Engineer: What surface does this binder cover?

Analyst: A patch of strands and adjoining loops on proteasome assembly chaperone 4-like from Schistocerca, with both hydrophobic and polar side chains. Nothing here is measured in a lab: structures and outcomes alike are computed predictions.

Engineer: The target sequence is MTSSVQTVTEVEPSVELLSFQEVLCEKLIIYQVLRLQDSIFIWIGSSENPAMEDLSLAIQTQYSDKPMETRILGVGNEDNSTTLANHIARKINQPAYVSMNVPFDRLLFPAIEKRLFEEIKQCPKKFNL

The starting minibinder, 66 residues long, is SVKAIVDKYFGSDGPNAIILRRFLAEYEGRKGKISESEKQEIVDFFRPMMSDEEVEKLRAVLNALN

Predicted starting complex, target first:
Amino acid sequence: MTSSVQTVTEVEPSVELLSFQEVLCEKLIIYQVLRLQDSIFIWIGSSENPAMEDLSLAIQTQYSDKPMETRILGVGNEDNSTTLANHIARKINQPAYVSMNVPFDRLLFPAIEKRLFEEIKQCPKKFNL
Amino acid sequence: SVKAIVDKYFGSDGPNAIILRRFLAEYEGRKGKISESEKQEIVDFFRPMMSDEEVEKLRAVLNALN
């Protein structure tokens, strides 16, 4: 039986905030990504209505090809946050909480998702990759 | 408990209480205290979403978890 020859000396897993923004479809879109030890929380909003009135969770499990999804907050009339949470959870293989607080716009949502995935590619460790 | 602490400062029914209970469940049973730098990161995450009064309640919640 072997155990580590030293105590764990790495930096304690911490909460880490990644903030960035982009003008998409002529709107300033703000991303707040909070990396936790075992999950990711992502808030997406505009400067015009900085609220959190929507929250979805998706969890990739070993028992299904698609994540389990649930709406935690919001009326469910438009499920952009659930869709995005699903896509993020599949990518990072961890629970993904997504709050999307921008008005529905058929062109804006794909742009929002594309920009977020570009950031994941550039900074994978900020997303627990 | 995380639920009791959040409910004390935010009530039980508002969106902030619902979100914070779910978010802070990560800290349920955690050994060790939330560092001051971790508290600040959490506050900064929520700041665009909260009034100044709500931010101060969030700080109180985080301190009470320690």

Is F45A harmful or helpful?

Analyst: Very harmful, by prediction. The binder's Phe45, in helix 3, rests against the target's Leu17, Gln32, Val33, Leu34, Phe41 and Trp43. Alanine reaches only Leu17, the backbone hydrogen bond to Gln32 disappears, and the binder shifts. The ring probably anchors the helix in this largely hydrophobic patch. The starting sequence remains the working design.

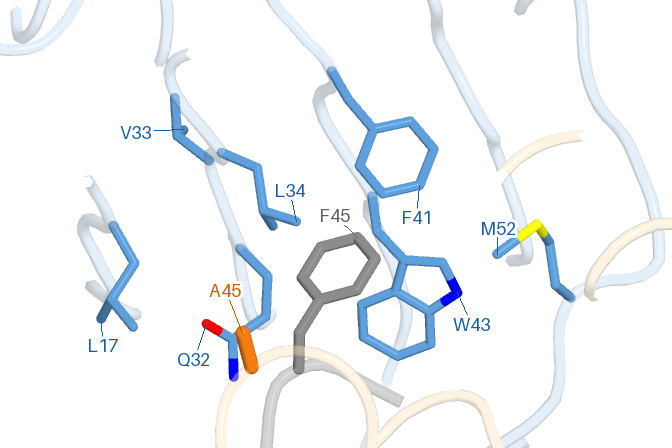
F45A, with the old side chain gray, the new one orange, and target residues including Leu17, Phe41 and Trp43 blue. Here and below, any dashes link polar atoms that lie close in one sampled model; only those that persist from model to model count as bonds in the text.

Engineer: Gain, loss or no change from E41V?

Analyst: A predicted gain. In helix 3, the binder's Glu41 touches the target's Val15 and hydrogen-bonds to the backbone of Leu17. Valine gives up that bond but lies against Val15, Glu16 and Leu17, suggesting that a compact nonpolar group suits this stretch. The working design takes E41V.

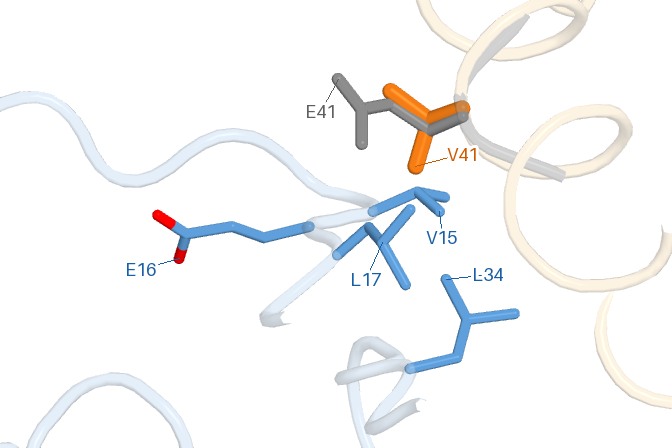
E41V beside the target's Val15, Glu16, Leu17 and Leu34.

Engineer: Does I5V+F23L make it a weaker binder?

Analyst: No, it is predicted to be stronger, and both replacements carry forward. Binder position 5, in helix 1, has no lasting target contact either way. In helix 2, Leu23 meets the target's Leu34, Leu36 and Phe41, as phenylalanine does. Leucine may fit more comfortably, but this step cannot separate the two replacements.

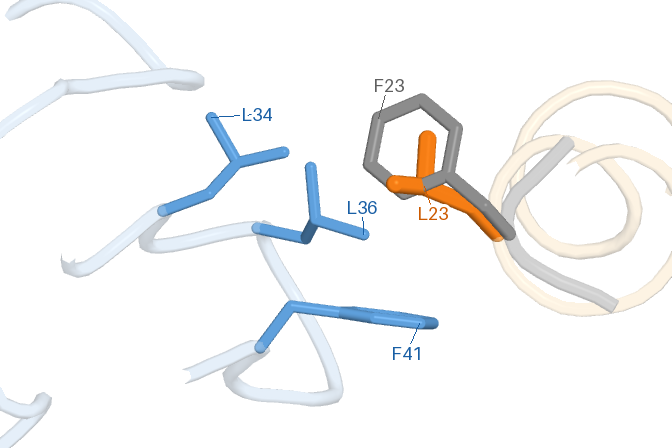
F23L beside the target's Leu34, Leu36 and Phe41.

Engineer: With R30A+V41E, is binding increased, decreased or unchanged?

Analyst: About unchanged, as modelled. Alanine removes the hydrogen bond from the binder's Arg30, in helix 2, to the target's Gln37. Glutamate trades valine's packing for the backbone bond to the target's Leu17. Given the earlier gain from valine, these contacts don't explain the level result. Neither replacement is kept.

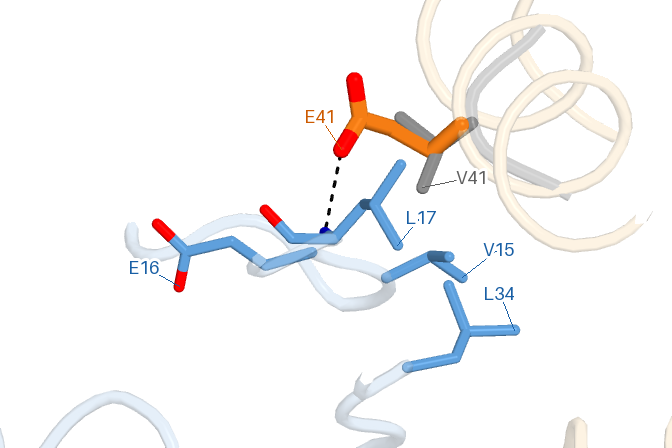
V41E beside the target's Val15, Glu16, Leu17 and Leu34.

Engineer: Does F45W raise binding?

Analyst: It doesn't; it lowers predicted binding. Tryptophan touches the same target residues as phenylalanine and hydrogen-bonds to the backbone of Gln32, while the binder's Leu23 loses the target's Leu36. The larger ring may disturb the neighbouring fit. Phe45 stays.

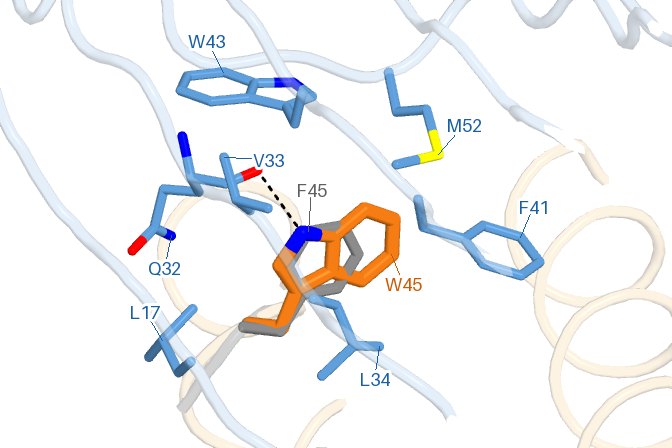
F45W among target residues including Gln32, Leu34, Phe41 and Trp43.

Engineer: Which way does affinity move with P15T?

Analyst: Computed affinity stays about where it is. At binder position 15, in helix 2, both proline and threonine lean on the target's Leu73, so that contact doesn't seem to need proline's ring. The working design keeps Pro15.

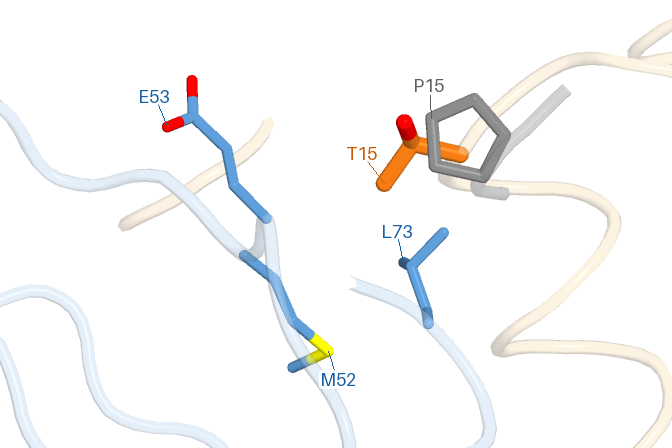
P15T near the target's Met52, Glu53 and Leu73.

Engineer: Does R22V+L23R help or harm?

Analyst: It does great harm in the prediction and is dropped. In helix 2, the binder's Val22 retains the target's Ile72 and Tyr97 and adds Leu55. The binder's Arg23 inherits leucine's target neighbours, Leu34, Leu36 and Phe41. A charge among those hydrophobic groups is plausibly costly, though losing the arginine at 22 may also contribute.

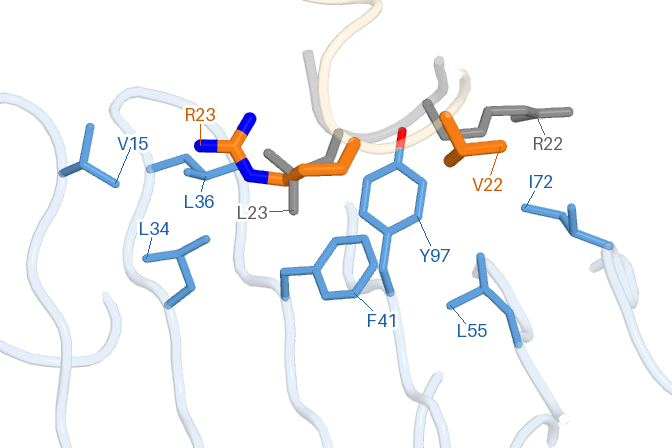
R22V+L23R with target residues including Leu34, Leu36, Phe41, Ile72 and Tyr97.

Engineer: Is I19V a gain, a loss or no change?

Analyst: Essentially no predicted change. The binder's Ile19, in helix 2, touches the target's Met52 and Leu73; valine touches Met52 and Leu55. The binder's Phe46 also parts from Met52. This hydrophobic area seems to tolerate some reshuffling, and Ile19 stays.

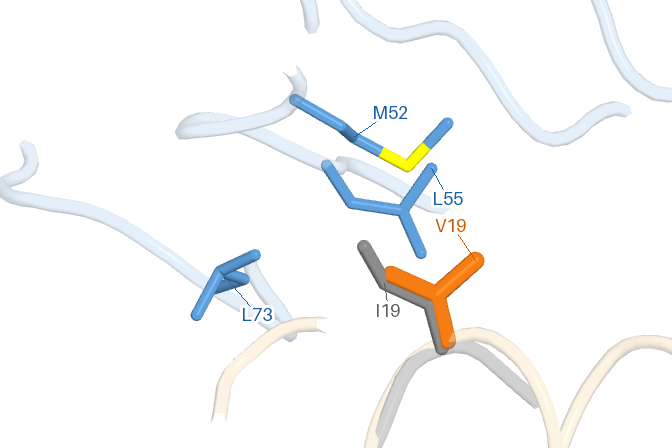
I19V beside the target's Met52, Leu55 and Leu73.

Engineer: Would I19F weaken the binder?

Analyst: It is modelled as roughly equivalent. Phenylalanine keeps the target's Met52 and exchanges Leu73 for Leu55 and Ser99. Elsewhere, the binder's Pro48 gains the target's Gln32 and Trp43, while the binder's Leu23 loses the target's Leu36. Position 19 apparently accepts several hydrophobic sizes. The working design is unaltered.

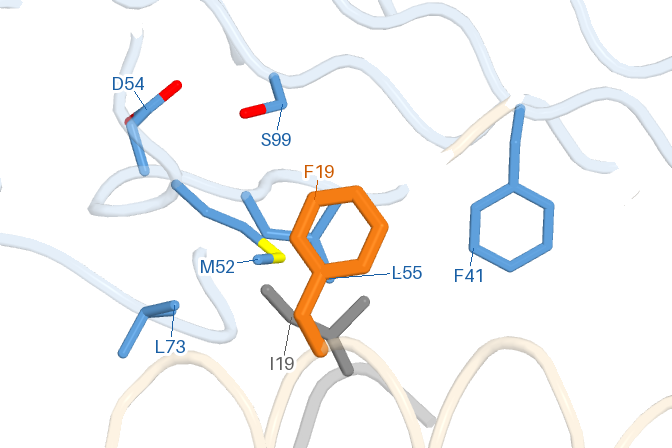
I19F with target residues including Met52, Leu55, Leu73 and Ser99.

Engineer: How would you classify the effect of I18L+E38K on binding?

Analyst: Decreased, by prediction. Binder position 18, in helix 2, only grazes the target's Ile72 and Leu73 either way. In helix 3, Glu38 hydrogen-bonds to the target's Ser14 and touches Val15; lysine bonds to the Val15 backbone instead and also reaches Glu12. The binder's Phe45 loses the target's Met52, but the contacts offer no clear cause, and neither replacement can be singled out. Both are dropped.

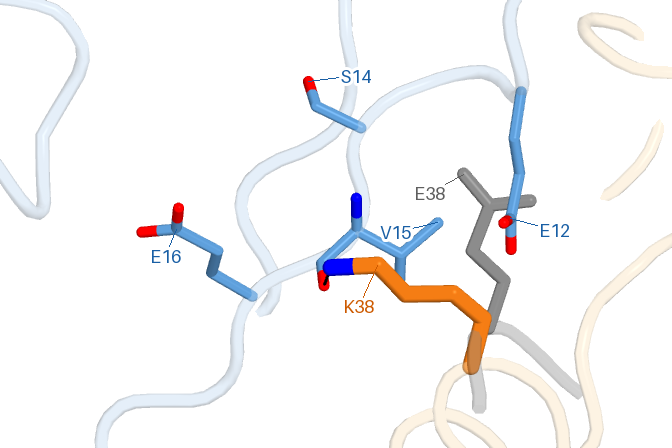
E38K near the target's Glu12, Ser14, Val15 and Glu16.

Engineer: Say whether I18W+R22E raises binding.

Analyst: It doesn't; computed binding falls. The binder's Trp18 merely brushes the target's Leu73. Glutamate at 22 keeps arginine's contacts with the target's Ile72 and Tyr97 and adds a hydrogen bond to Tyr97. The reversed charge or the added bulk could be responsible, and the pair is left behind.

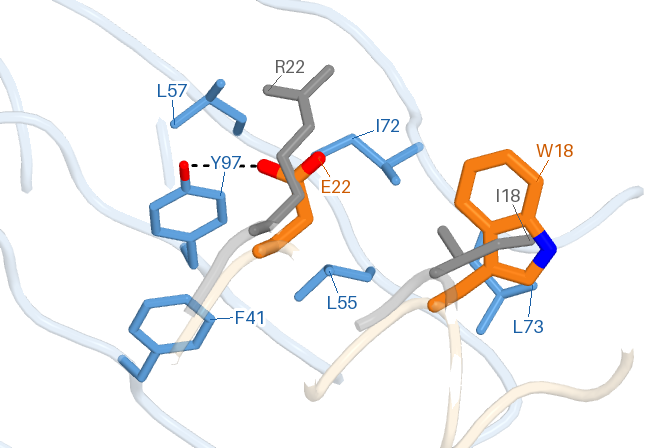
I18W+R22E with target residues including Ile72, Leu73 and Tyr97.

Engineer: Where does L23I take affinity?

Analyst: Downward, in the prediction. Isoleucine still meets the target's Leu34, Leu36 and Phe41, though the binder's Phe45 loses the target's Met52. Isoleucine matches leucine in size but branches closer to the backbone, so shape or helix preference probably matters here. Leu23 stays.

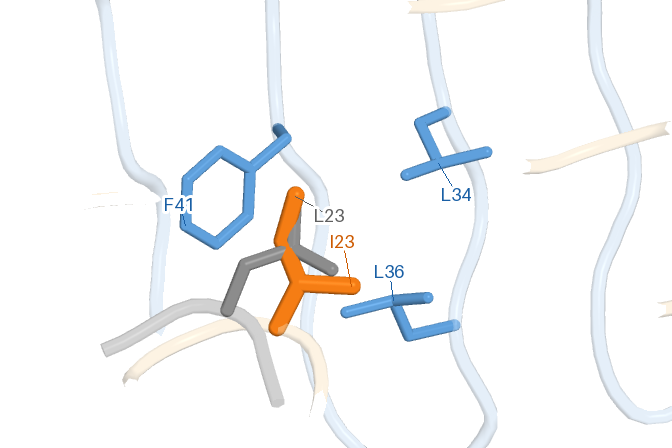
L23I beside the target's Leu34, Leu36 and Phe41.

Engineer: Is R30G harmful or helpful?

Analyst: Neither, as computed. Glycine loses arginine's hydrogen bond to the target's Gln37 and scarcely reaches that residue. Meanwhile the binder's Glu26 swaps a bond to the target's Asp38 backbone for one to Tyr97. The Gln37 bond looks dispensable, or else is compensated. The working design retains Arg30.

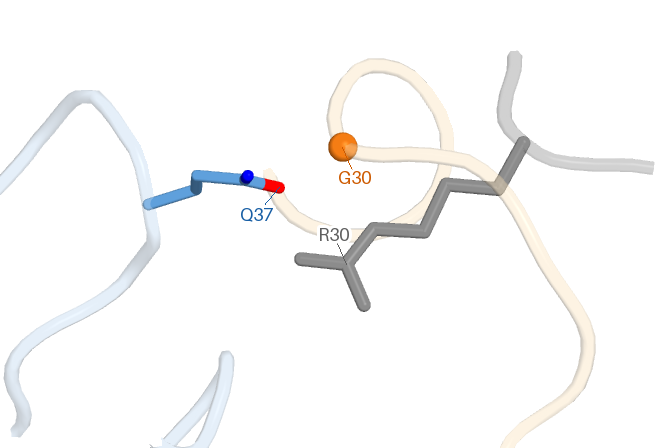
R30G near the target's Gln37, with the old binder laid onto the new pose.

Engineer: Gain, loss or no change with R22M?

Analyst: A predicted loss. Methionine lies against the target's Ile72 and Tyr97 as arginine does, but helix 3 loses contacts: the binder's Asp44, Phe46 and Met49 part from the target's Gln32, Met52 and Ala51, respectively. Arginine's charge or reach may help seat the binder, though the local contacts don't show how. Arg22 stays.

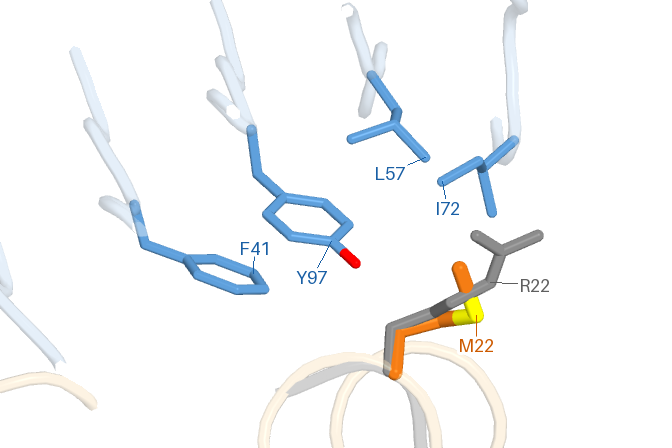
R22M beside the target's Phe41, Leu57, Ile72 and Tyr97.

Engineer: Does L23Q make a weaker binder?

Analyst: Yes, it is expected to be weaker. Glutamine keeps the target's Leu34 and Phe41 but loses Leu36, and the binder's Asp44 loses its backbone bond to the target's Gln32. A polar amide is probably poorly repaid for shedding water among these nonpolar side chains. The replacement is discarded.

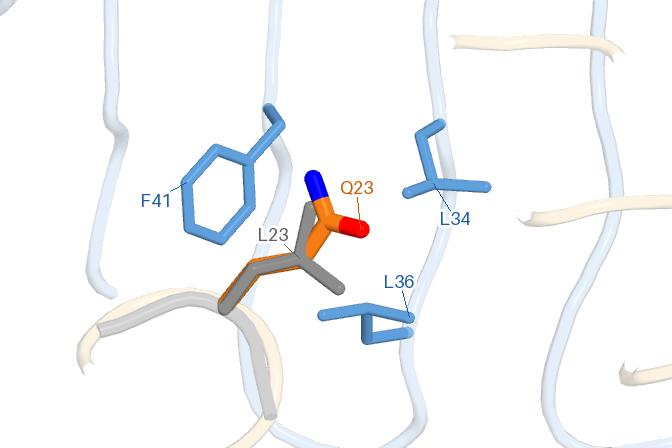
L23Q beside the target's Leu34, Leu36 and Phe41.

Engineer: Is binding increased, decreased or unchanged by N16P?

Analyst: Increased, by prediction. The binder's Asn16, in helix 2, has no consistent target contact, whereas proline settles against the target's Met52. The binder's Pro48 gains the target's Gln32 and Trp43, and the binder's Phe45 trades the target's Met52 for Val33. Proline may both add nonpolar surface and stiffen the backbone early in the helix. N16P joins the working design.

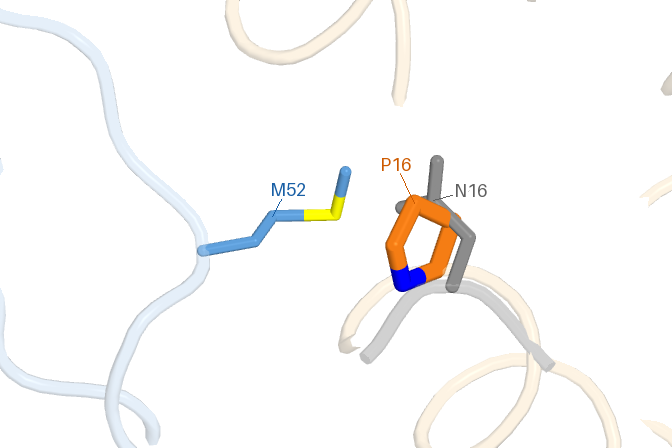
N16P beside the target's Met52.

Engineer: Does S51T raise binding?

Analyst: It doesn't; modelled binding is about flat. Binder position 51 sits in a loop, and neither serine nor threonine holds a contact with the target, so the extra methyl group presumably has little to act on. Ser51 stays.

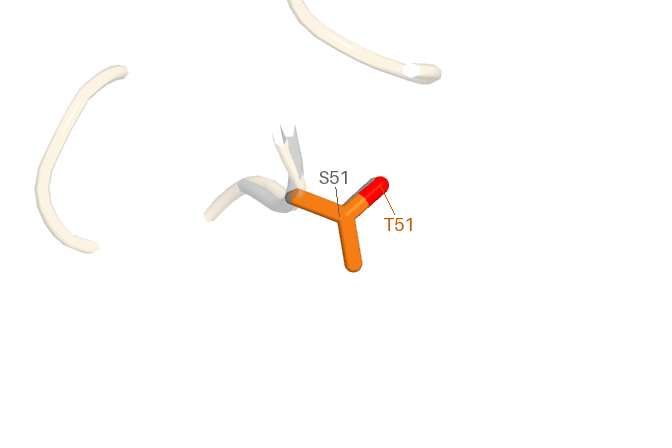
S51T, with no target residue close enough to be drawn.

Engineer: Which direction does affinity move with P15A?

Analyst: Nowhere much, as predicted. Alanine preserves proline's contacts with the target's Met52 and Leu73. Together with the threonine result, that suggests several small side chains can serve here. Pro15 remains.

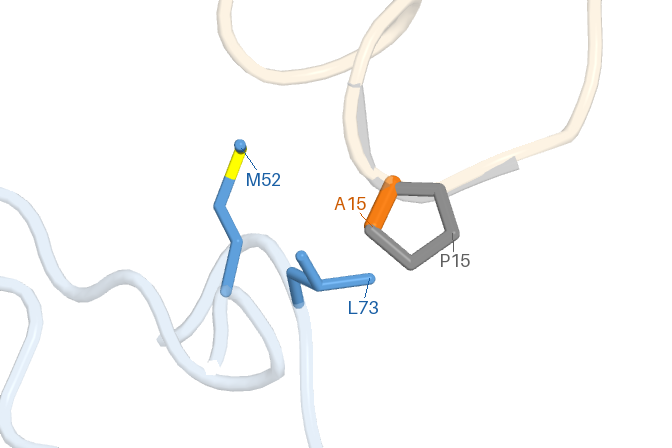
P15A beside the target's Met52 and Leu73.

Engineer: Is V41E on its own harmful or helpful?

Analyst: Harmful, the prediction says. Valine's packing on the target's Val15, Glu16 and Leu17 dwindles to a glancing contact with Leu17. The binder shifts, and its Pro16, Ile19 and Arg22 lose the target's Met52, Leu73 and Ile72, respectively. Valine seems to steady the arrangement, although the level outcome of R30A+V41E suggests that its advantage depends on the rest of the sequence. Val41 stays.

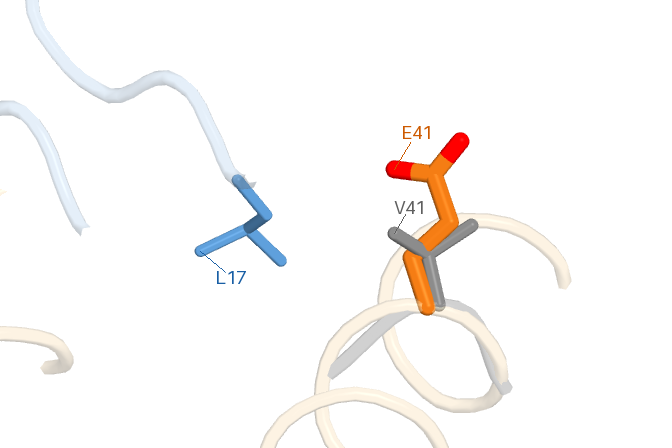
V41E near the target's Leu17, with the old binder laid onto the new pose.

Engineer: Which design comes out best overall?

Analyst: The one carrying I5V+N16P+F23L+E41V. It is predicted to be far better than the start, and its interface is modelled with confidence.

Its sequence is SVKAVVDKYFGSDGPPAIILRRLLAEYEGRKGKISESEKQVIVDFFRPMMSDEEVEKLRAVLNALN

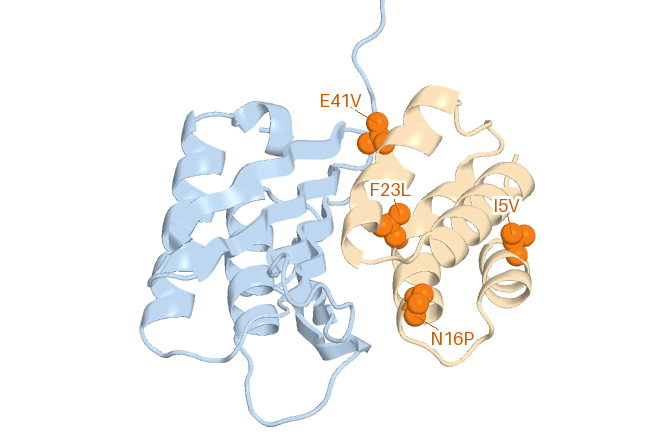
The whole final complex, with the target pale blue, the binder pale orange and the side chains that differ from the start as orange spheres.

Engineer: What does this target want from a binder?

Analyst: The predictions favor well-fitted hydrophobic side chains on helices 2 and 3. At binder position 45 they favor phenylalanine, set against the target's Leu17, Leu34, Phe41 and Trp43; alanine fares far worse and tryptophan worse. At binder position 23 they favor leucine over isoleucine or glutamine, facing the target's Leu34, Leu36 and Phe41, though its advantage over phenylalanine is seen only together with I5V.

Around those, they favor the binder's Val41 along the target's Val15 to Leu17, the binder's Pro16 on the target's Met52, and the binder's Arg22 across the target's Ile72 and Tyr97. Binder positions 15, 19, 30 and 51 tolerate the replacements tried, without gain.

The predictions argue against resizing the ring at binder position 45, putting a polar group at 23, giving up arginine at 22 or, in the final design, restoring glutamate at 41. An added hydrogen bond is no assurance of improvement on this surface, where the shape of a nonpolar side chain appears to count for more.